# Reshaping an antibody Fv against a Salimicrobium CHY-type domain

The starting design is an antibody Fv that sits across helices and loops of a CHY-type domain-containing protein from Salimicrobium.

Target: MDIHGIRLDDKTRCRHYHNYEDVVAIKFYCCGEYYACIKCHEEMTEHEVEVWPSERQGESGIYCGNCRKEMAVEVYKEQTECPYCAHPFNAGCRFHFPYYFE

Starting Fv: VH: EVQLQQSGPELVQPGASVKISCKTSGYNLTYDFMHWVKQSHGKSLEWIGGIFFGDGETSYKQSFKDKATLTVDKSSSTAYMELNSLTSEDSAVYYCATGNLRYWGQGTLVTVSA VL: DILLTQSPAILSVSPGERVSFSCRASQSIYNALHWFQQRINGSPRLLIEYATLLDSGIPSRFSGSGSGTDFTLTINSVESEDIADYYCQQGKQYPWTFGSGTKLEIK

The predicted pose of the binder on its target:
């Protein structure tokens, strides 16, 4: 699994968001590639971000760096922690949801 | 090069209001907060609050909730902090900062004198 | 609110000495502890983020360690340009808070 990000650790945390809870990587709809955050995507690519359309959010597009399992976009949006390993997710990620998902 | 340029020093009377500006260049604020920090003379730094550039949502330290008002103008990459009902306790240097406090403005000195 | 206690208030050392700054949090903040330098008449300058990550452009003589509640900033070999106040800041939760600072003096 190729997860992209700037100065990633083994839990897919990047330099922009490196808190204990920042273990989520997102598959960007525009390119189909996993990035640790929206800032990593902006710094590492030259194309514009495209959001996941509502009808496609049943597909796998979220990766938990703690347990290394993928989940559907719609499953992730309803969780405060990983459904597989119970690692907490950062609630502040909601500010970036409009840049990932419709 | 990332720059946060703040408006100049303010000398004001008690009871007045001031509005400090913070213009950012060389950094994309779309995905980030602008934070504001107070530093009274010879004292530590105190977080006032932050505002998300994308939608204007704000968070304030409780003690500043009725003192400070944060706004943004996305078209000019400029953030503002308005301080109302000024007293001598509001005399301080005020900083803006973004990138999770990686990039700081030069500070704006506010002096409240009778 | 999460209280950050810095000690000592003043460090006075000779050039070339190793110096350490202490910051203790009133509750666990995991790794969400950041270190700043402020020279006289200057703005705060980020040195270390997330307890251990050296910010770009910061000299390698600076390092950070710790997690949970007990954190340390170290300057391996102090230089005259390091004369400044040093602050820790927690980013775990709002309101973000700063320590009261440690003043570094060079003898």
């Amino acid at each position: 699994m190729d997860i992209h990000g700037i100065r990633l650790d083994d839990k897919t945390r990047c330099r922009h968001y490196h808190n204990y809870e920042d273990v989520v990587a997102i598959k960007f709809y525009c390119c189909g590639e996993y990035y640790a955050c929206i800032k990593c995507h902006e710094e590492m690519t030259e194309h514009e971000v495209e959001v996941w359309p509502s009808e496609r959010q049943g597909e796998s597009g979220i990766y938990c760096g703690n347990c290394r399992k993928e989940m559907a976009v719609e499953v992730y949006k309803e969780q405060t922690e990983c459904p597989y390993c119970a690692h907490p997710f950062n609630a502040g990620c909601r500010f970036h949801f409009p840049y990932y998902f419709e | 090069e990332v720059q946060l340029q703040q408006s100049g020093p303010e000398l004001v009377q008690p009871g007045a209001s001031v509005k400090i500006s913070c213009k950012t260049s060389g950094y994309n604020l779309t995905y980030d907060f602008m934070h504001w920090v107070k530093q009274s003379h010879g004292k530590s730094l105190e977080w006032i609050g932050g505002i998300f550039f994308g939608d204007g949502e704000t968070s304030y330290k409780q003690s500043f909730k009725d003192k400070a008002t944060l706004t943004v103008d996305k078209s000019s990459s400029t953030a503002y902090m308005e301080l109302n009902s000024l007293t001598s306790e509001d005399s301080a240097v005020y900083y803006c900062a973004t990138g999770n406090l990686r990039y700081w403005g030069q500070g704006t000195l506010v002096t409240v004198s009778a | 609110d999460i209280l950050l206690t810095q000690s000592p208030a003043i460090l006075s050392v000779s050039p070339g000495e190793r110096v350490s700054f202490s910051c203790r949090a009133s509750q666990s903040i995991y790794n969400a502890l950041h270190w700043f330098q402020q020279r006289i008449n200057g703005s705060p300058r980020l040195l270390i983020e997330y307890a251990t990550l050296l910010d770009s452009g910061i000299p390698s003589r600076f390092s950070g360690s710790g997690s949970g509640t007990d954190f340390t900033l170290t300057i391996n070999s102090v230089e005259s340009e390091d004369i400044a106040d040093y602050y820790c800041q927690q980013g775990k939760q709002y309101p973000w808070t700063f320590g009261s600072g440690t003043k570094l003096e060079i003898k």

Numbering is sequential along each chain. H: and L: mark the binder's heavy and light chains, and unprefixed residues belong to the target. The heavy chain covers the helical surface around K39 and F95, while the light chain meets the loop from H18 to E21. All structures and binding effects here are a prediction model's estimates, not measurements.

## H:D32S, L:Y50T and L:K92R

H:D32 forms a salt bridge with K39, as L:K92 does with E21. L:Y50 lies against H18 and N19 and hydrogen-bonds to the H18 backbone. With all three replaced, predicted binding is much weaker, and the Fv has no reliable placement. Serine lacks the charge and threonine the reach of the originals, so either could contribute.

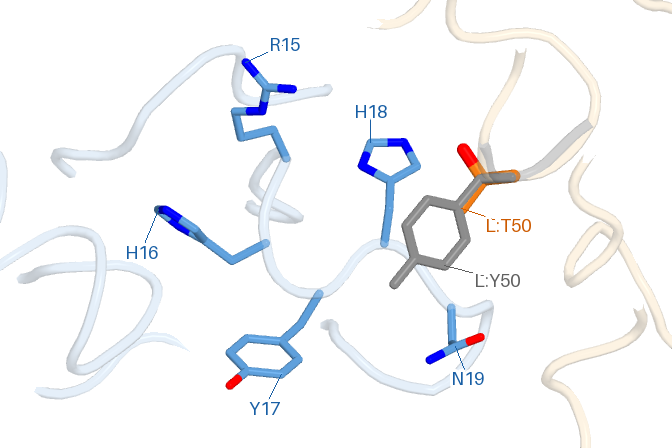
L:Y50T, overlaid on the earlier pose beside R15 to N19, with the old side chain gray, the new one orange and the target blue. Each close-up shows one of several predicted models, with close polar atoms joined by dashes; some don't hold up in repeat predictions, and the text doesn't count them.

## H:N28F, L:A32L and L:Y50M

H:N28 hydrogen-bonds to E42, L:A32 grazes N19, and L:Y50 holds H18 and N19. The modelled interaction gets far weaker, leaving the pose uncertain. Two polar groups are gone, and leucine may crowd the loop.

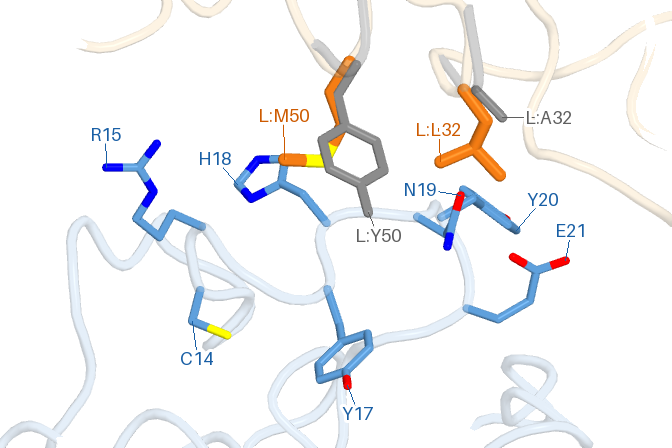
L:Y50M and L:A32L, overlaid on the earlier pose near Y17 to E21.

## H:G54W, L:Y30I and L:Y50S

H:G54 just reaches Y99, L:Y30 rests on Y20, and L:Y50 on H18 and N19. This candidate is predicted to bind much more weakly, with no dependable pose. Stripping two rings from the loop contact while adding bulk near Y99 may disturb both sides of the interface.

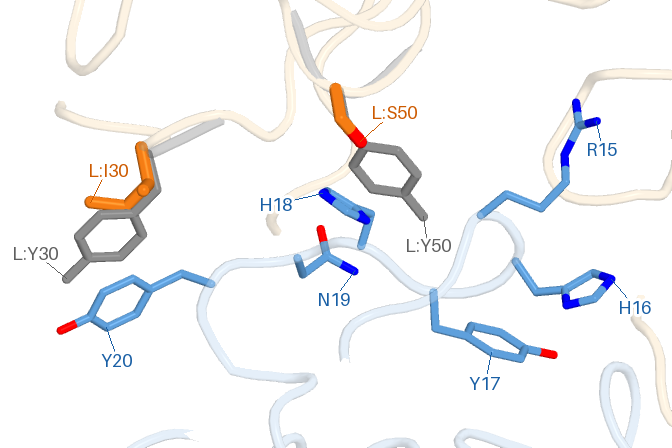
L:Y50S and L:Y30I, overlaid on the earlier pose beside R15 to Y20.

## L:Y94F

L:Y94, in CDR-L3, has no lasting contact with the target. Without its hydroxyl, predicted binding is stronger, and this becomes the running best. The phenylalanine also stays clear, but L:Y30 now reaches E21, and L:N31 meets N19 and bonds to the Y20 backbone. The heavy chain gives up some packing and the bond from H:N100 to the H16 backbone. The benefit seems indirect, perhaps a reseating of the light chain.

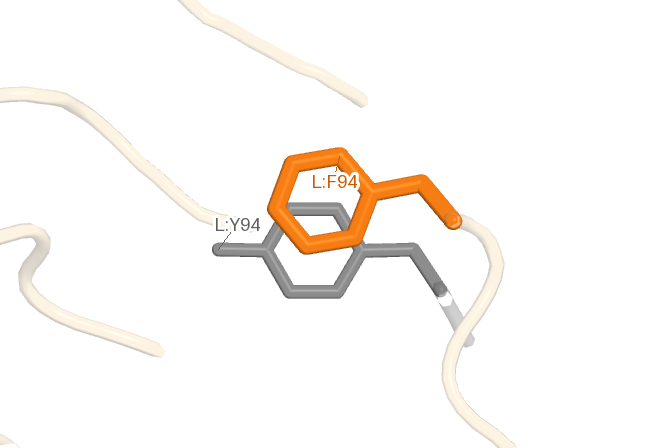
L:Y94F, with no target residue close enough to draw.

## L:Y30V, L:Y50W and L:L53V

L:Y30 covers Y20 and E21, L:Y50 covers H18 and N19, and L:L53 leans on H18. Predicted binding falls sharply, and no trustworthy pose emerges. The valines may be too short, and tryptophan may fit poorly despite being aromatic.

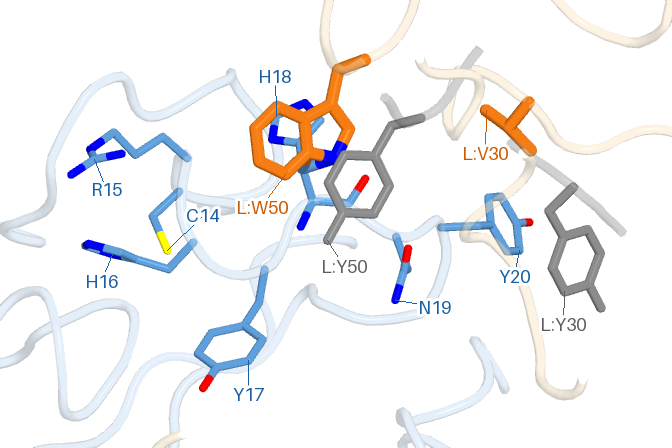
L:Y50W and L:Y30V beside target residues C14 to Y20.

## H:G99D and L:D55R

Neither H:G99, in CDR-H3, nor L:D55, in CDR-L2, steadily touches the target. The modelled interaction gets stronger, so both replacements join the running best. H:D99 forms a salt bridge with K39, and H:R102 gains hydrogen bonds to the R15 and H16 backbone, while L:R55 stays out of contact. Extra negative charge beside the lysine is the likeliest reason, though neither replacement is tested alone.

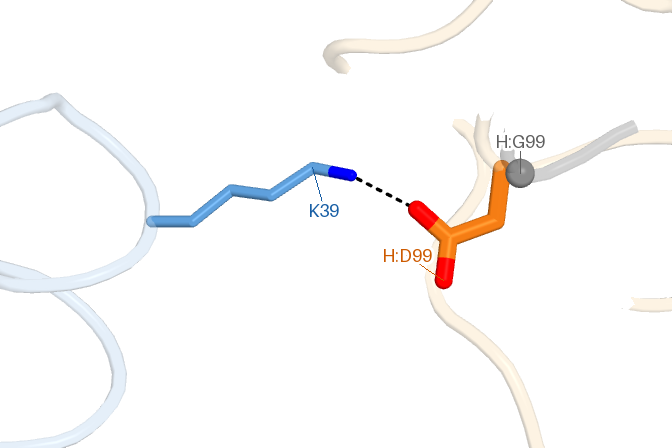
H:G99D beside target K39.

## H:Y31R

H:Y31, in CDR-H1, nestles among I38, K39, E42, H96 and Y99, with a backbone hydrogen bond to H96. Arginine here makes predicted binding much weaker and the placement unreliable. A flexible cation probably fills this niche less well than a ring, and it brings like charge near K39.

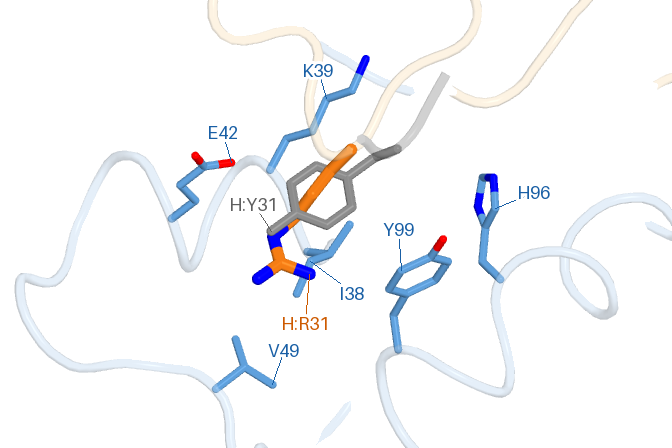
H:Y31R among I38, K39, E42, V49, H96 and Y99.

## H:G54F and H:E57I

In CDR-H2, H:G54 skims Y99, while H:E57 pairs with R94 and rests on F95. The modelled interaction weakens greatly. H:F54 gains P98 and Y99, and H:I57 keeps F95, but the salt bridge disappears. H:T30 also loses Y99, and H:Y31 loses K39. The added hydrophobic contact apparently cannot pay for these losses.

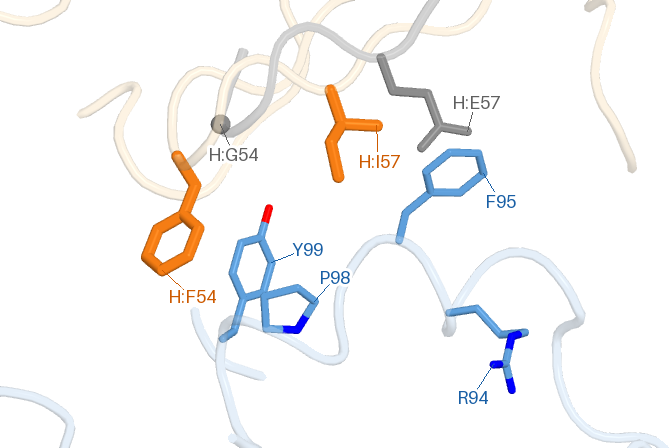
H:E57I and H:G54F beside R94, F95, P98 and Y99.

## H:N100G

H:N100 only brushes H16 and Y17. Predicted binding is weaker with glycine, which makes no steady contact. Those light touches may matter, or glycine may loosen CDR-H3 next to H:D99.

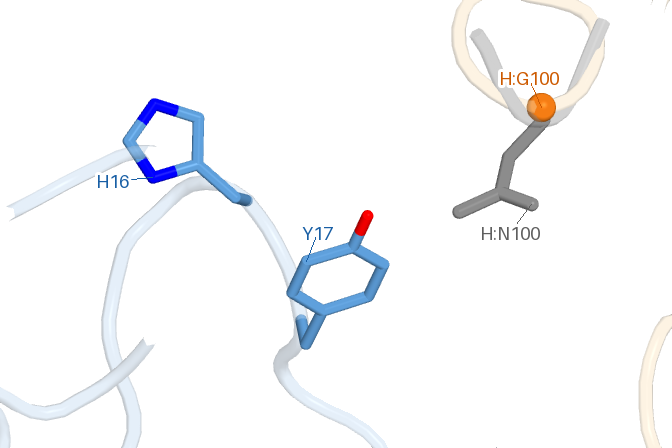
H:N100G near H16 and Y17.

## H:N28D and L:Y50R

H:N28 hydrogen-bonds to E42, and L:Y50 holds H18 and N19. Predicted binding is far weaker, with the pose in doubt. Aspartate could repel E42, and arginine may not reproduce the tyrosine's fit against the loop.

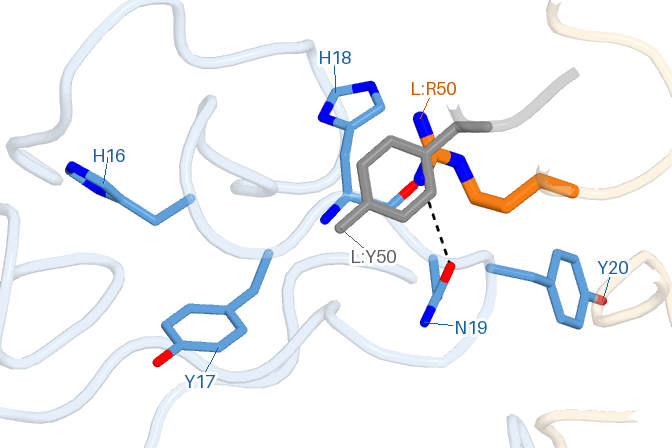
L:Y50R beside target residues H16 to Y20.

## H:Y31V

H:Y31 again starts among I38, K39, E42, H96 and Y99. The modelled interaction gets much weaker. Valine keeps I38, E42, Y99 and the backbone bond, but loses the packing with K39 and H96. New contacts elsewhere, including a salt bridge from H:D99 to R15, do not compensate. Together with the arginine result, this suggests that the niche needs the tyrosine's size and shape.

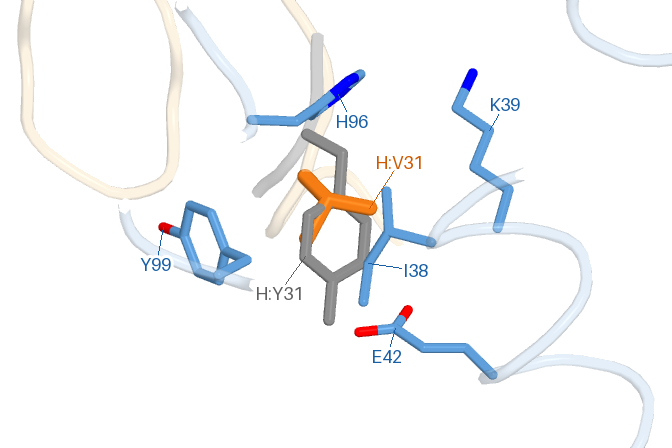
H:Y31V among I38, K39, E42, H96 and Y99.

## H:F33L and H:R102P

H:F33 sits against F95, and H:R102 bonds to the R15 and H16 backbone. Predicted binding drops steeply, and the Fv cannot be placed with confidence. Proline cannot donate those bonds and may distort CDR-H3, while leucine gives up an aromatic contact.

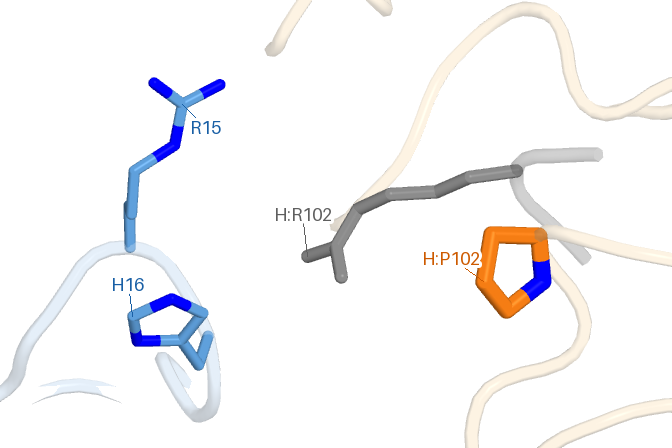
H:R102P near R15 and H16.

## H:L29V, H:D55S and L:A32S

H:L29 and H:D55 make no steady target contact, and L:A32 grazes N19. Predicted binding is stronger, and all three enter the running best. L:S32 now hydrogen-bonds to N19, while the other two remain out of contact. H:T30 loses its backbone bond to Y99, and H:Y31 its packing with H96. A small hydroxyl suits the neighbouring amide and plausibly helps, but its share is not isolated.

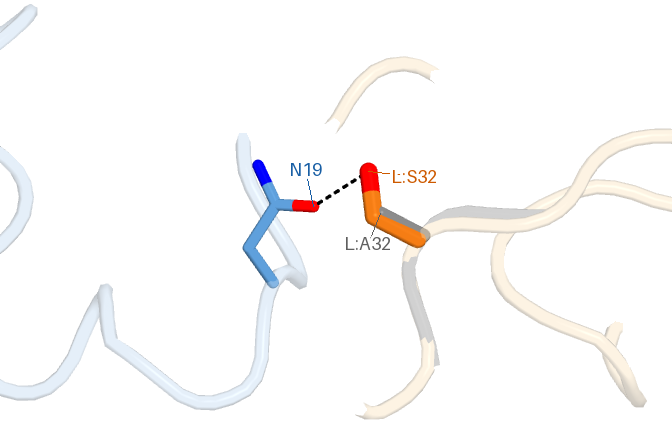
L:A32S beside target N19.

## H:G54L and H:R102L

H:G54 lies at the edge of Y99, and H:R102 bonds to the R15 and H16 backbone. The modelled interaction becomes far weaker. H:L54 meets P98 and Y99, but H:L102 loses its hold. Although new hydrogen bonds appear elsewhere, H:Y27 and H:Y31 let go of K39, and H:T30 of Y99. As with phenylalanine, bulk at H:54 may displace CDR-H1, though the lost arginine could matter as much.

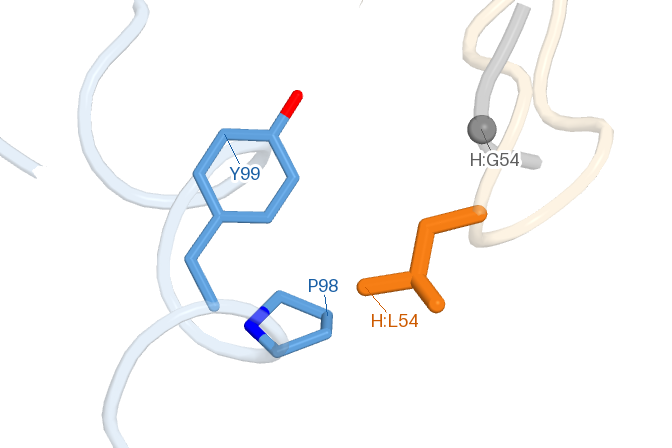
H:G54L beside P98 and Y99.

## H:T30A and H:F52G

H:T30 rests on Y99, and H:F52 spans F95, H96 and Y99. Predicted binding is much weaker. Alanine and glycine make only glancing contact, and although their neighbours find new partners, H:Y27 and H:Y31 lose K39. Removing the ring probably leaves this aromatic patch poorly covered.

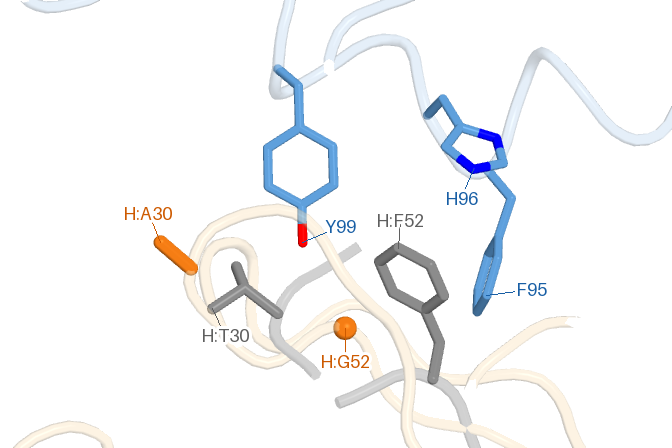
H:F52G and H:T30A beside F95, H96 and Y99.

## L:Y30L and L:Y50V

L:Y30 now covers Y20, E21 and P88, while L:Y50 holds H18 and N19. The modelled interaction weakens severely, and no convincing pose remains. Aliphatic side chains seem poor substitutes for these broad rings with polar tips.

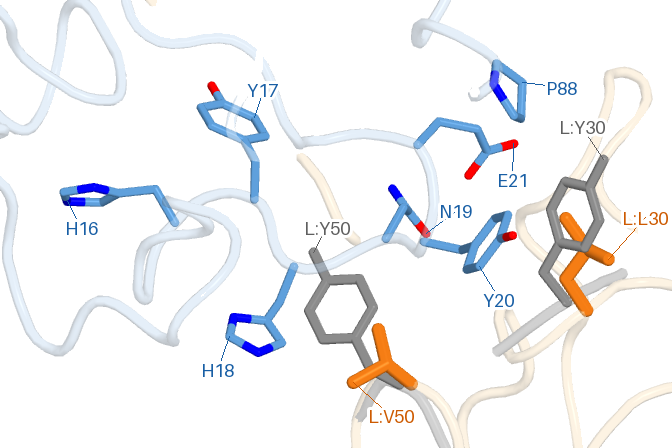
L:Y50V and L:Y30L, overlaid on the earlier pose near H16 to E21 and P88.

## H:G54F, H:D99Y and L:Y30S

H:G54 skims Y99, H:D99 pairs with K39, and L:Y30 covers Y20, E21 and P88. This candidate's predicted binding is far weaker, and its placement uncertain. The lost charge, the lost ring and the added bulk are all possible causes.

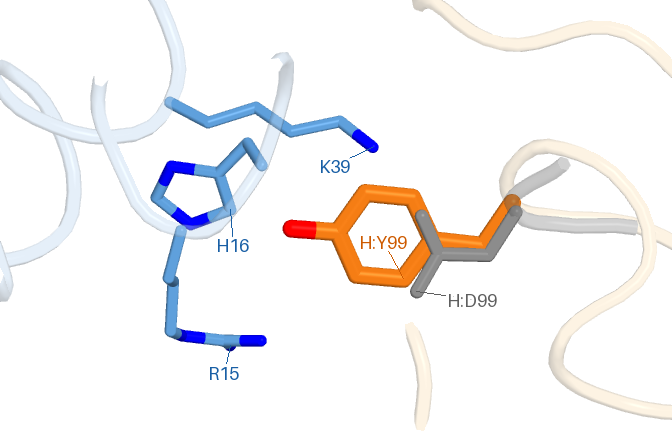
H:D99Y, overlaid on the earlier pose near R15, H16 and K39.

## H:Y31F, H:D32Q and L:Y50S

H:Y31 contacts I38, K39, E42 and Y99, H:D32 pairs with K39, and L:Y50 holds H18 and N19. Predicted binding is much weaker, without a reliable pose. Since a salt bridge and the L:Y50 ring go too, this says little about the H:Y31 hydroxyl itself.

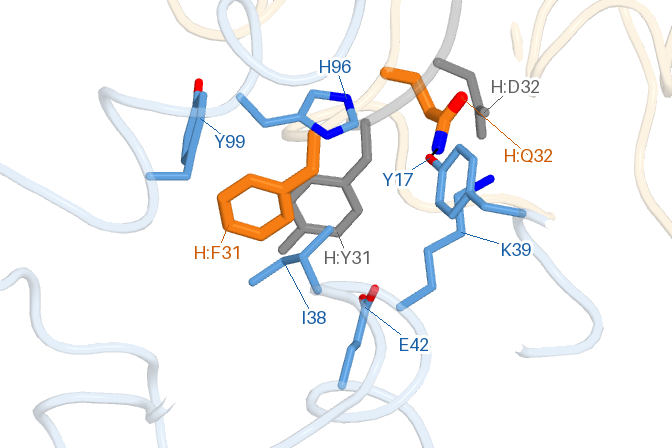
H:Y31F and H:D32Q near Y17, I38, K39, E42, H96 and Y99.

## The resulting design and what the target wants

The best design carries H:L29V, H:D55S, H:G99D, L:A32S, L:D55R and L:Y94F. Its predicted binding is far stronger than the start's, and its interface is modelled with confidence.

Final Fv: VH: EVQLQQSGPELVQPGASVKISCKTSGYNVTYDFMHWVKQSHGKSLEWIGGIFFGSGETSYKQSFKDKATLTVDKSSSTAYMELNSLTSEDSAVYYCATDNLRYWGQGTLVTVSA VL: DILLTQSPAILSVSPGERVSFSCRASQSIYNSLHWFQQRINGSPRLLIEYATLLRSGIPSRFSGSGSGTDFTLTINSVESEDIADYYCQQGKQFPWTFGSGTKLEIK

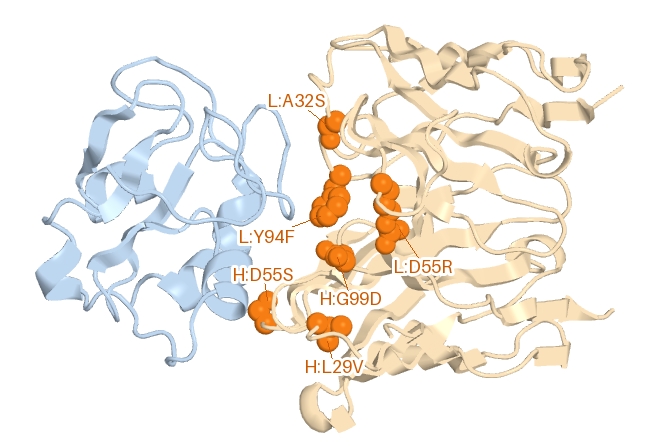
The final complex, with the target pale blue, the binder pale orange and side chains that differ from the start as orange spheres.

On the helices, the predictions favor tyrosine at H:31, the best-isolated preference, and aromatic rings at H:33 and H:52 against the F95 patch. They favor acids at H:32 and H:99 for K39 and at H:57 for R94, with a neutral amide at H:28 for E42.

Along the loop, they favor tyrosines at L:30 and L:50, a small hydroxyl at L:32 for N19, and arginine at H:102 for the R15 and H16 backbone. L:N31 and L:K92 add polar contacts, and phenylalanine at L:94 appears to help indirectly.

The predictions argue against bulk at H:54, glycine at H:100, and trading established rings or salt bridges for aliphatic contact. Every candidate replacing L:Y50 is predicted to bind far more weakly, but, like most of these preferences, that rests on combined replacements.